# Designing a minibinder against a RelE/ParE family toxin

The target is a toxin of the RelE/ParE family, part of a type II toxin-antitoxin system from Gammaproteobacteria.

Target sequence: MYKIELSTAAAKIYLRLPFSVRSQMDSRLQLLAQDPYARNNNIKLLTGEKGCYRLRVGDWRIIYEIVNDSLTIYVIKIGQRKEVYIHEDAPTDYLKK

Starting design, a helical minibinder of 63 residues: MSEAEERIADEMEYRIEKKGEDPEELEEEFERLIEEQGFGPARARMLKAVARALAADVARRRR

This is the structural model for those sequences.
Amino acid sequence: MYKIELSTAAAKIYLRLPFSVRSQMDSRLQLLAQDPYARNNNIKLLTGEKGCYRLRVGDWRIIYEIVNDSLTIYVIKIGQRKEVYIHEDAPTDYLKK
Amino acid sequence: MSEAEERIADEMEYRIEKKGEDPEELEEEFERLIEEQGFGPARARMLKAVARALAADVARRRR
């Protein structure tokens, strides 16, 4: 079973997620940790970055990488659908509106 | 319960910003708080992962 680790940014966002969203993410990440390569319609390989994936949970997206050397799923970012698209090439802070 | 979870989250965010925190003690205290609340195993595992991430961030900032 893979371990789950989070970036500081992802950890802070996780703490503030609505309870129902958090519950869904917990379940999805648990399944991911059991078999990160199982077929899953909610997972997409992101182009342009080696080993970087997106997991969909309702209106939220989890960006993560699989670190096979340490059997770790490293969660890079948690964001809502539109925020994730905006961030695919650039940091969010320069896209303020 | 939702209020208890918010209180734990508030405590975590407060403690990671305080100066002089020992990251190993901080992580152990967060794990204790999580265990005391009696979350389900999936939730507890995620909150402990959050605690590890925040403690590691504190360790990095102490330099």
């Amino acid at each position: 079973m893979y371990k789950i680790e989070l970036s500081t940014a992802a950890a802070k966002i996780y703490l503030r997620l609505p309870f129902s969203v958090r519950s869904q993410m917990d379940s999805r990440l648990q399944l991911l940790a059991q078999d990160p390569y199982a077929r899953n319609n909610n997972i997409k390989l992101l182009t342009g970055e080696k080993g970087c994936y997106r997991l969909r949970v309702g209106d939220w997206r989890i960006i993560y990488e699989i670190v096979n050397d340490s059997l770790t799923i490293y969660v890079i970012k948690i964001g809502q659908r539109k925020e994730v698209y905006i961030h695919e090439d650039a940091p969010t802070d320069y896209l303020k509106k | 319960m939702s209020e208890a979870e918010e209180r734990i989250a508030d405590e975590m965010e407060y403690r990671i910003e305080k100066k002089g925190e020992d990251p190993e003690e901080l992580e152990e205290e967060f794990e204790r708080l999580i265990e005391e609340q009696g979350f389900g195993p999936a939730r507890a595992r995620m909150l402990k992962a959050v605690a590890r991430a925040l403690a590691a961030d504190v360790a990095r900032r102490r330099r």

The site on the target runs from a strand (K3 to L6) through a loop at S7 into a helical region (T8 to Q30), which the binder meets with its first and third helices. All structures and binding outcomes here are computed, not measured. Each candidate adds mutations to the working design, the best one so far, and is compared with it.

## 1. E6D, R43A and R45M

Binder E6 has no steady target contact, and R45 only grazes target Q30. R43 bonds to target S23 and D26 but lies near the like-charged R22. What happens when all three change?

Prediction: The candidate is predicted to bind more tightly and becomes the working design. D6 forms a salt bridge with target R22, and M45 packs against target I4, L29 and Q30. Binder S2 and E5 now touch target F19, though E5 also nears the acidic D26. Added hydrophobic contact and less repulsion at R22 may outweigh the lost R43 bonds, but no single mutation can be credited.

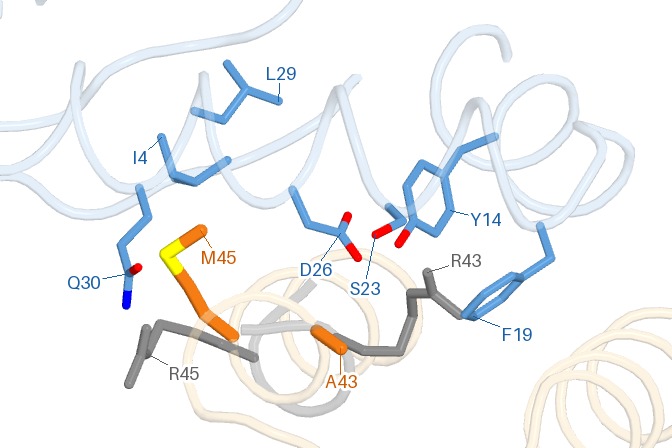
R45M and R43A near target I4, D26, L29 and Q30, with old side chains gray, new ones orange and target residues blue. Each close-up shows one of several predicted models, with close polar atoms joined by dashes; some don't hold up in repeat predictions, and the text doesn't count them.

## 2. E5D, P41E and L54E

Binder E5 lies against target F19 and pairs with R22, P41 brushes Q30, and L54 rests on A11. How do these three acidic replacements fare?

Prediction: Predicted binding is far weaker, and no reliable bound structure emerges. Glutamate at 54 may put charge on a nonpolar surface, while the shorter aspartate may struggle to reach target R22.

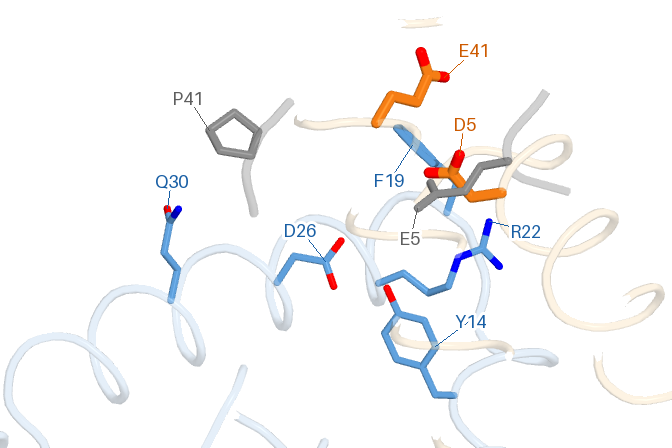
E5D and P41E overlaid on the earlier pose, near target F19, R22 and Q30.

## 3. A42L, M46Q and A49T

In the third helix, binder A42 sits against target D26 and Q30, M46 against L6, Y14, D26 and L29, and A49 against I4. What do these substitutions do?

Prediction: This candidate is expected to bind much more weakly, and it cannot be placed on the target with confidence. Glutamine probably suits the largely hydrophobic surroundings of position 46 poorly, and both alanines may lack room to grow.

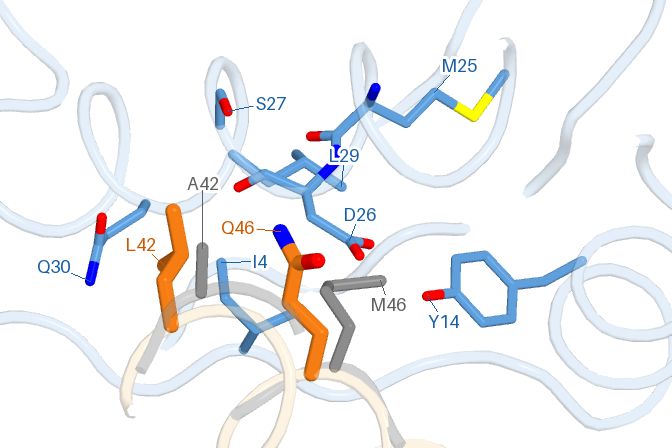
M46Q and A42L overlaid on the earlier pose, near target Y14, D26, L29 and Q30.

## 4. M1Q and A9L

Binder M1 makes no lasting target contact, while A9 touches target L15. What follows from glutamine at one and leucine at the other?

Prediction: The pair is predicted to bind more tightly, and both mutations are carried forward. L9 reaches target R22 as well as L15, while Q1 stays out of contact. Binder A49 gains target L6, although M12 and V50 lose some packing. Leucine filling space at the interface is the likelier cause, though it is not tested alone.

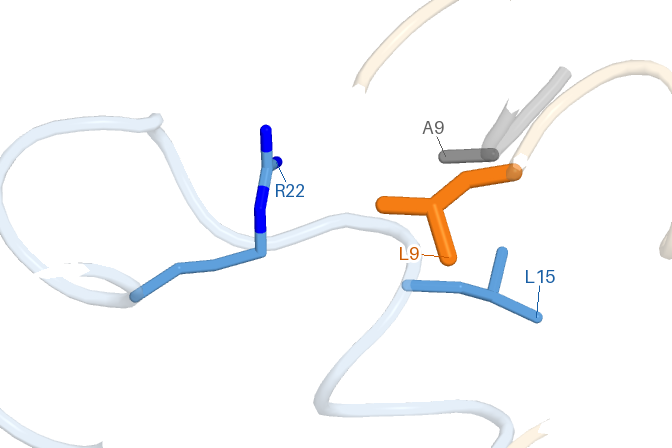
A9L beside target L15 and R22.

## 5. S2E, E17D and G20I

Binder S2 rests on target F19, whereas E17 and the loop residue G20 have no steady partner on the target. How does this trio compare?

Prediction: It is modelled as binding more weakly. E2 still touches target F19 and the other two make no contact, so the contacts leave the drop unexplained. A charge beside the aromatic ring, or a loop deprived of flexible glycine, could contribute.

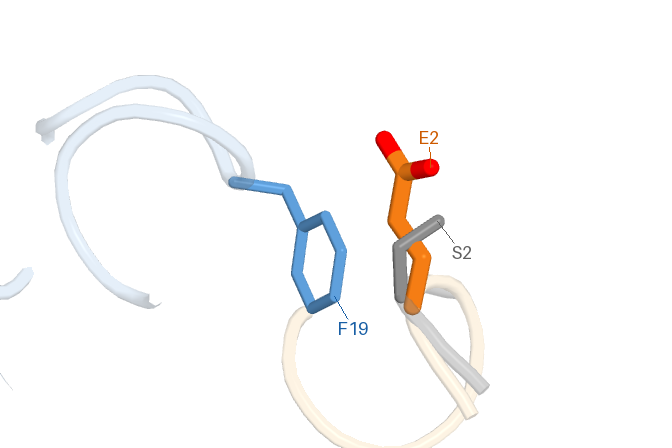
S2E beside target F19.

## 6. A42L, M45L and R60Q

Binder A42 touches target D26 and Q30, M45 spans I4, L29 and Q30, and R60 hydrogen-bonds to T8. What is the effect of two leucines and a glutamine?

Prediction: The computed binding is much weaker. L42 keeps the same partners, but L45 holds only target I4 and Q60 loses T8. Binder M46 and A49 also give up contacts, and gains such as a salt bridge from D57 to target K12 do not compensate. The branched leucines may fit less well than small alanine and flexible methionine.

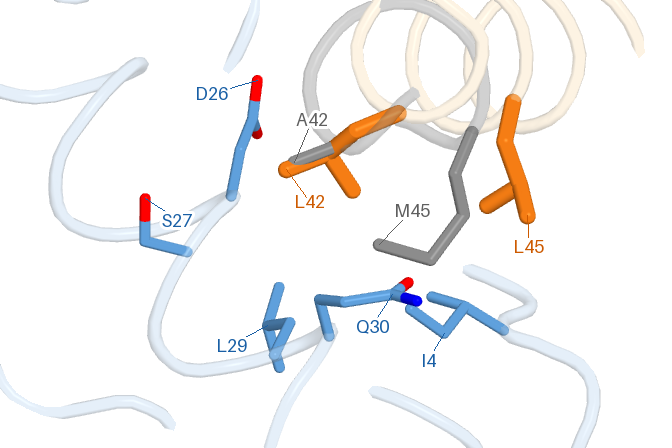
A42L and M45L near target I4, D26, L29 and Q30.

## 7. E24D, E27L and Q37L

Binder E24, E27 and Q37 lie in the second helix, and none steadily touches the target. Does changing them matter?

Prediction: The candidate is predicted to bind more tightly and takes over as the working design. The new residues remain away from the target, but binder E17 gains a salt bridge with target K12, and L54 packs against that lysine too. The effect is presumably indirect, perhaps through how the helices settle together.

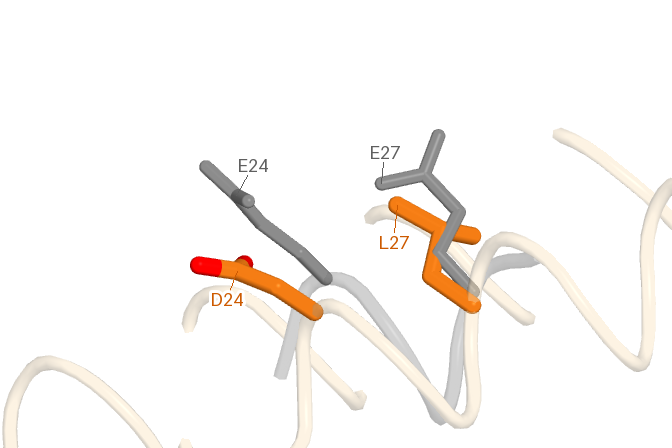
E24D and E27L, with no target residue close enough to be drawn.

## 8. S2E and K19G

Binder S2 contacts target F19, and K19 sits in a loop with no steady target contact. What comes of changing both?

Prediction: Weaker binding is expected. E2 stays on target F19, but binder E17 and L54 let go of K12, and D57 loses its hydrogen bond to T8. A looser loop might shift the helices, though S2E could also be responsible.

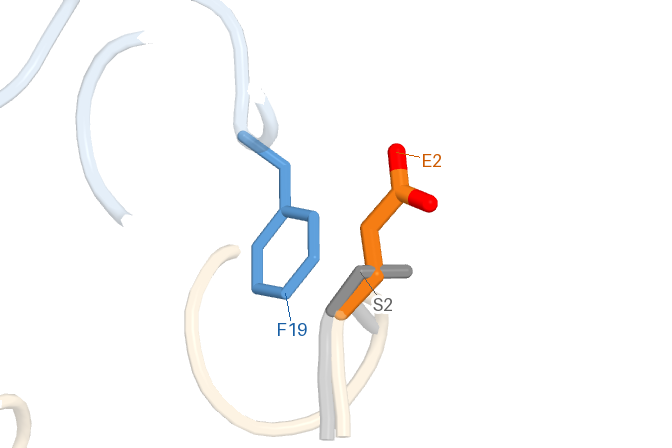
S2E next to target F19.

## 9. E13Q, A42Y and M46L

Binder E13 packs against target L15 and pairs with R16. A42 meets target D26 and Q30, and M46 meets L6, Y14, D26 and L29. How does the interface respond to these replacements?

Prediction: The design is predicted to bind far more weakly. Q13 touches target R16 without a salt bridge. Y42 reaches target M1, L29 and Q30, hydrogen-bonding to the Q30 backbone, while L46 trades L6 and L29 for I4. Binder M45 loses target L29, and E17 loses K12. The new contacts probably reflect a shifted, poorer fit.

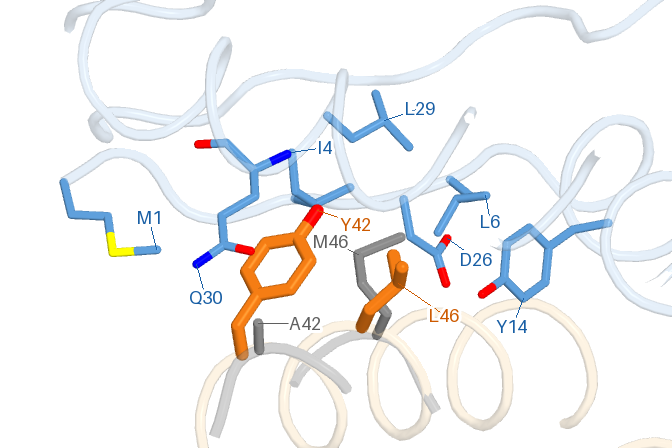
A42Y and M46L near target M1, I4, Y14 and Q30, with the old binder overlaid on the new pose.

## 10. S2E, K19G and E36R

Binder S2 lies on target F19, while K19 and the second helix's E36 lack steady target contacts. What happens when a charge reversal joins the mutations of candidate 8?

Prediction: This combination is also computed to bind more weakly than the working design. E2 keeps target F19, G19 and R36 make no contact, and binder L54 slips off target K12. That one lost contact offers only a thin explanation.

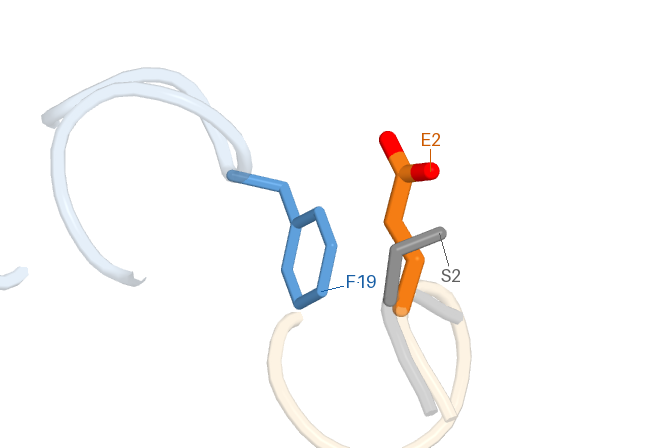
S2E against target F19.

## 11. S2E, D6E and K48V

Binder S2 touches target F19, D6 pairs with target R22, and K48 in the third helix has no steady target contact. Where do these mutations lead?

Prediction: They lead to much weaker predicted binding. E2 and E6 keep the old partners, but binder R52 loses both its hydrogen bond to the target I4 backbone and its salt bridge with target E5. Valine favors helices less than lysine does, so V48 may disturb this nearby attachment to the strand.

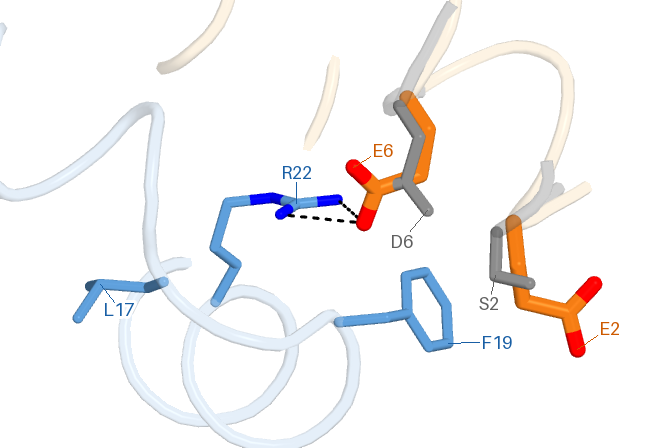
D6E and S2E near target F19 and R22.

## 12. S2E and G20I

Binder S2 sits on target F19, and G20 makes no steady target contact. How do these mutations fare without E17D?

Prediction: The pair is predicted to bind more weakly. E2 remains on target F19 and I20 touches no target residue steadily, while binder D57 loses its hydrogen bond to target T8. Every candidate with S2E does worse, which casts suspicion on it, but it never appears alone.

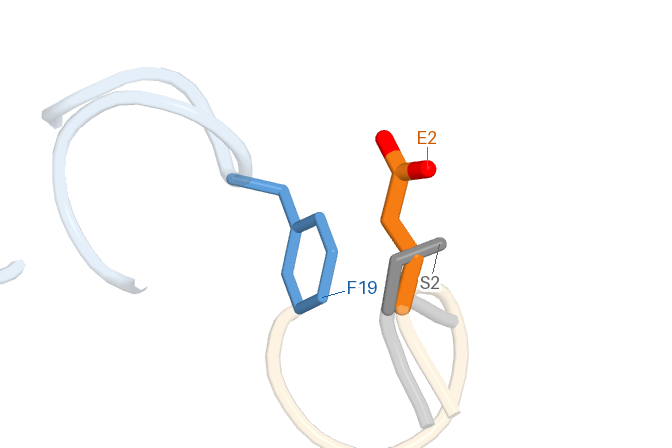
S2E alongside target F19.

## 13. E13S, P41V and A42L

Binder E13 contacts target L15 and R16, P41 skims Q30, and A42 lies against D26 and Q30. What results from shrinking the first and enlarging the others?

Prediction: Modelled binding becomes far weaker. S13 keeps target L15 but loses the R16 salt bridge, V41 makes no contact, and L42 adds S27. Binder M45 leaves target L29, and R52 releases the strand, despite gains at V50 and D57. Bulk at position 42 may pry the third helix away.

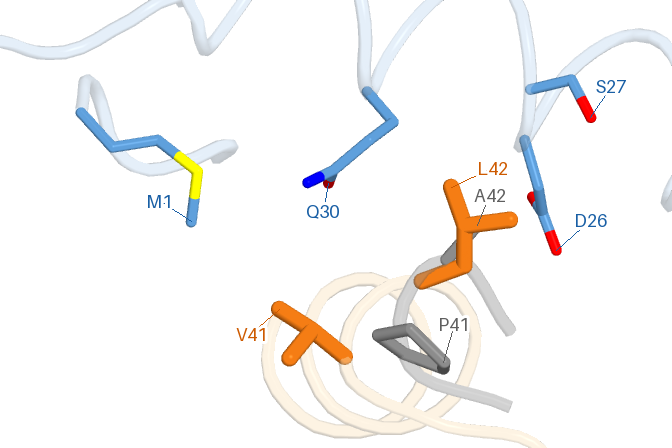
A42L and P41V near target D26, S27 and Q30.

## 14. M46E, A49G and R60T

Binder M46 nestles among target L6, Y14, D26 and L29, A49 touches I4 and L6, and R60 bonds to T8. What do these third-helix mutations bring?

Prediction: The candidate is expected to bind much more weakly, with no dependable model of the complex. Glutamate would place a negative charge among hydrophobic residues and beside target D26. Glycine may also weaken the helix, and threonine may fall short of T8.

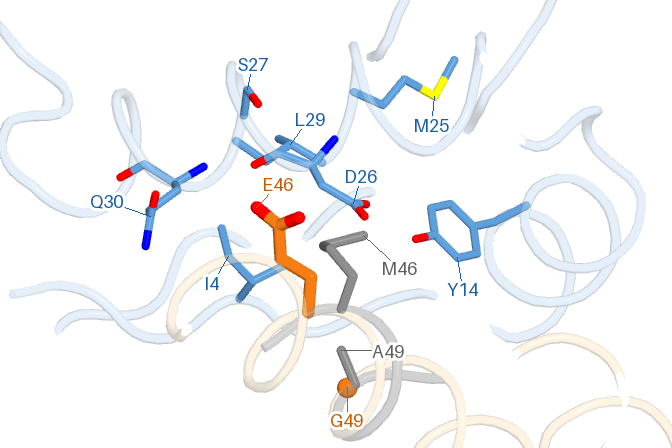
M46E and A49G overlaid on the earlier pose, near target I4, Y14, D26 and L29.

## 15. A42N, M45N and A49R

Binder A42, M45 and A49 together cover target I4, L6, D26, L29 and Q30. How do polar side chains behave here?

Prediction: Far weaker binding is predicted, and the binder's position is uncertain. The asparagines likely offer too little nonpolar surface, and arginine may be too large for the space alanine occupies.

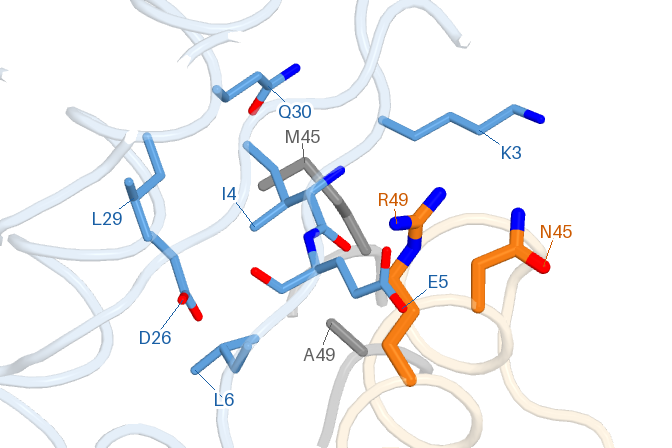
A49R and M45N near target I4, L6, L29 and Q30.

## 16. A42N, M45N and M46Y

Binder A42 and M45 share target Q30, M45 also reaches I4 and L29, and M46 contacts L6, Y14, D26 and L29. What if the two asparagines come with a tyrosine?

Prediction: This design is computed to bind much more weakly, without a trustworthy bound arrangement. Rigid tyrosine may not fit where methionine bends, though the asparagines, shared with candidate 15, could account for the loss.

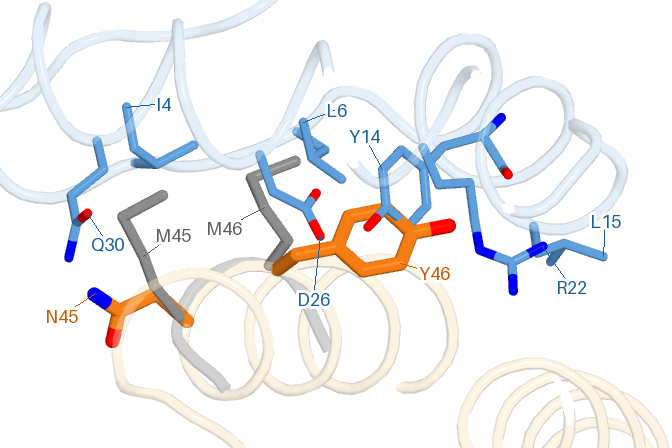
M46Y and M45N overlaid on the earlier pose, near target I4, L6, Y14 and D26.

## Which design comes out best?

Candidate 7 is the best overall, carrying M1Q, E6D, A9L, E24D, E27L, Q37L, R43A and R45M. It is predicted to bind far more tightly than the starting design, with a confidently modelled interface.

Final sequence: QSEAEDRILDEMEYRIEKKGEDPDELLEEFERLIEELGFGPAAAMMLKAVARALAADVARRRR

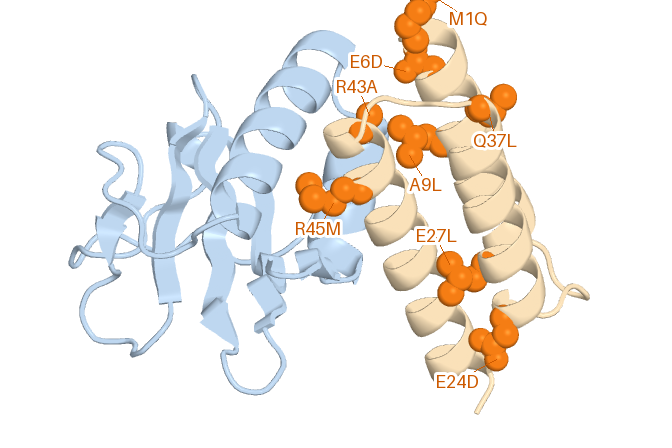
The final complex, with the target pale blue, the binder pale orange and side chains that differ from the start as orange spheres.

## What does this target want from a binder?

The predictions favor flexible hydrophobic side chains, binder M45 and M46, over target I4, L6, Y14 and L29, flanked by small alanines at 42 and 49. They also favor leucine at 9 against target L15 and R22, and at 54 against K12 and L15.

Around this core, the favored design matches charges: binder E5 and D6 meet target R22, E13 meets R16, and E17 meets K12. Binder R52 holds the target strand at I4 and E5, while D57 and R60 hydrogen-bond to target T8.

The predictions argue against larger residues at binder positions 42 and 49, polar or branched replacements for the two methionines, loss of the acid at 13, and possibly glutamate at 2. Because mutations always come in groups, these preferences are inferences from patterns.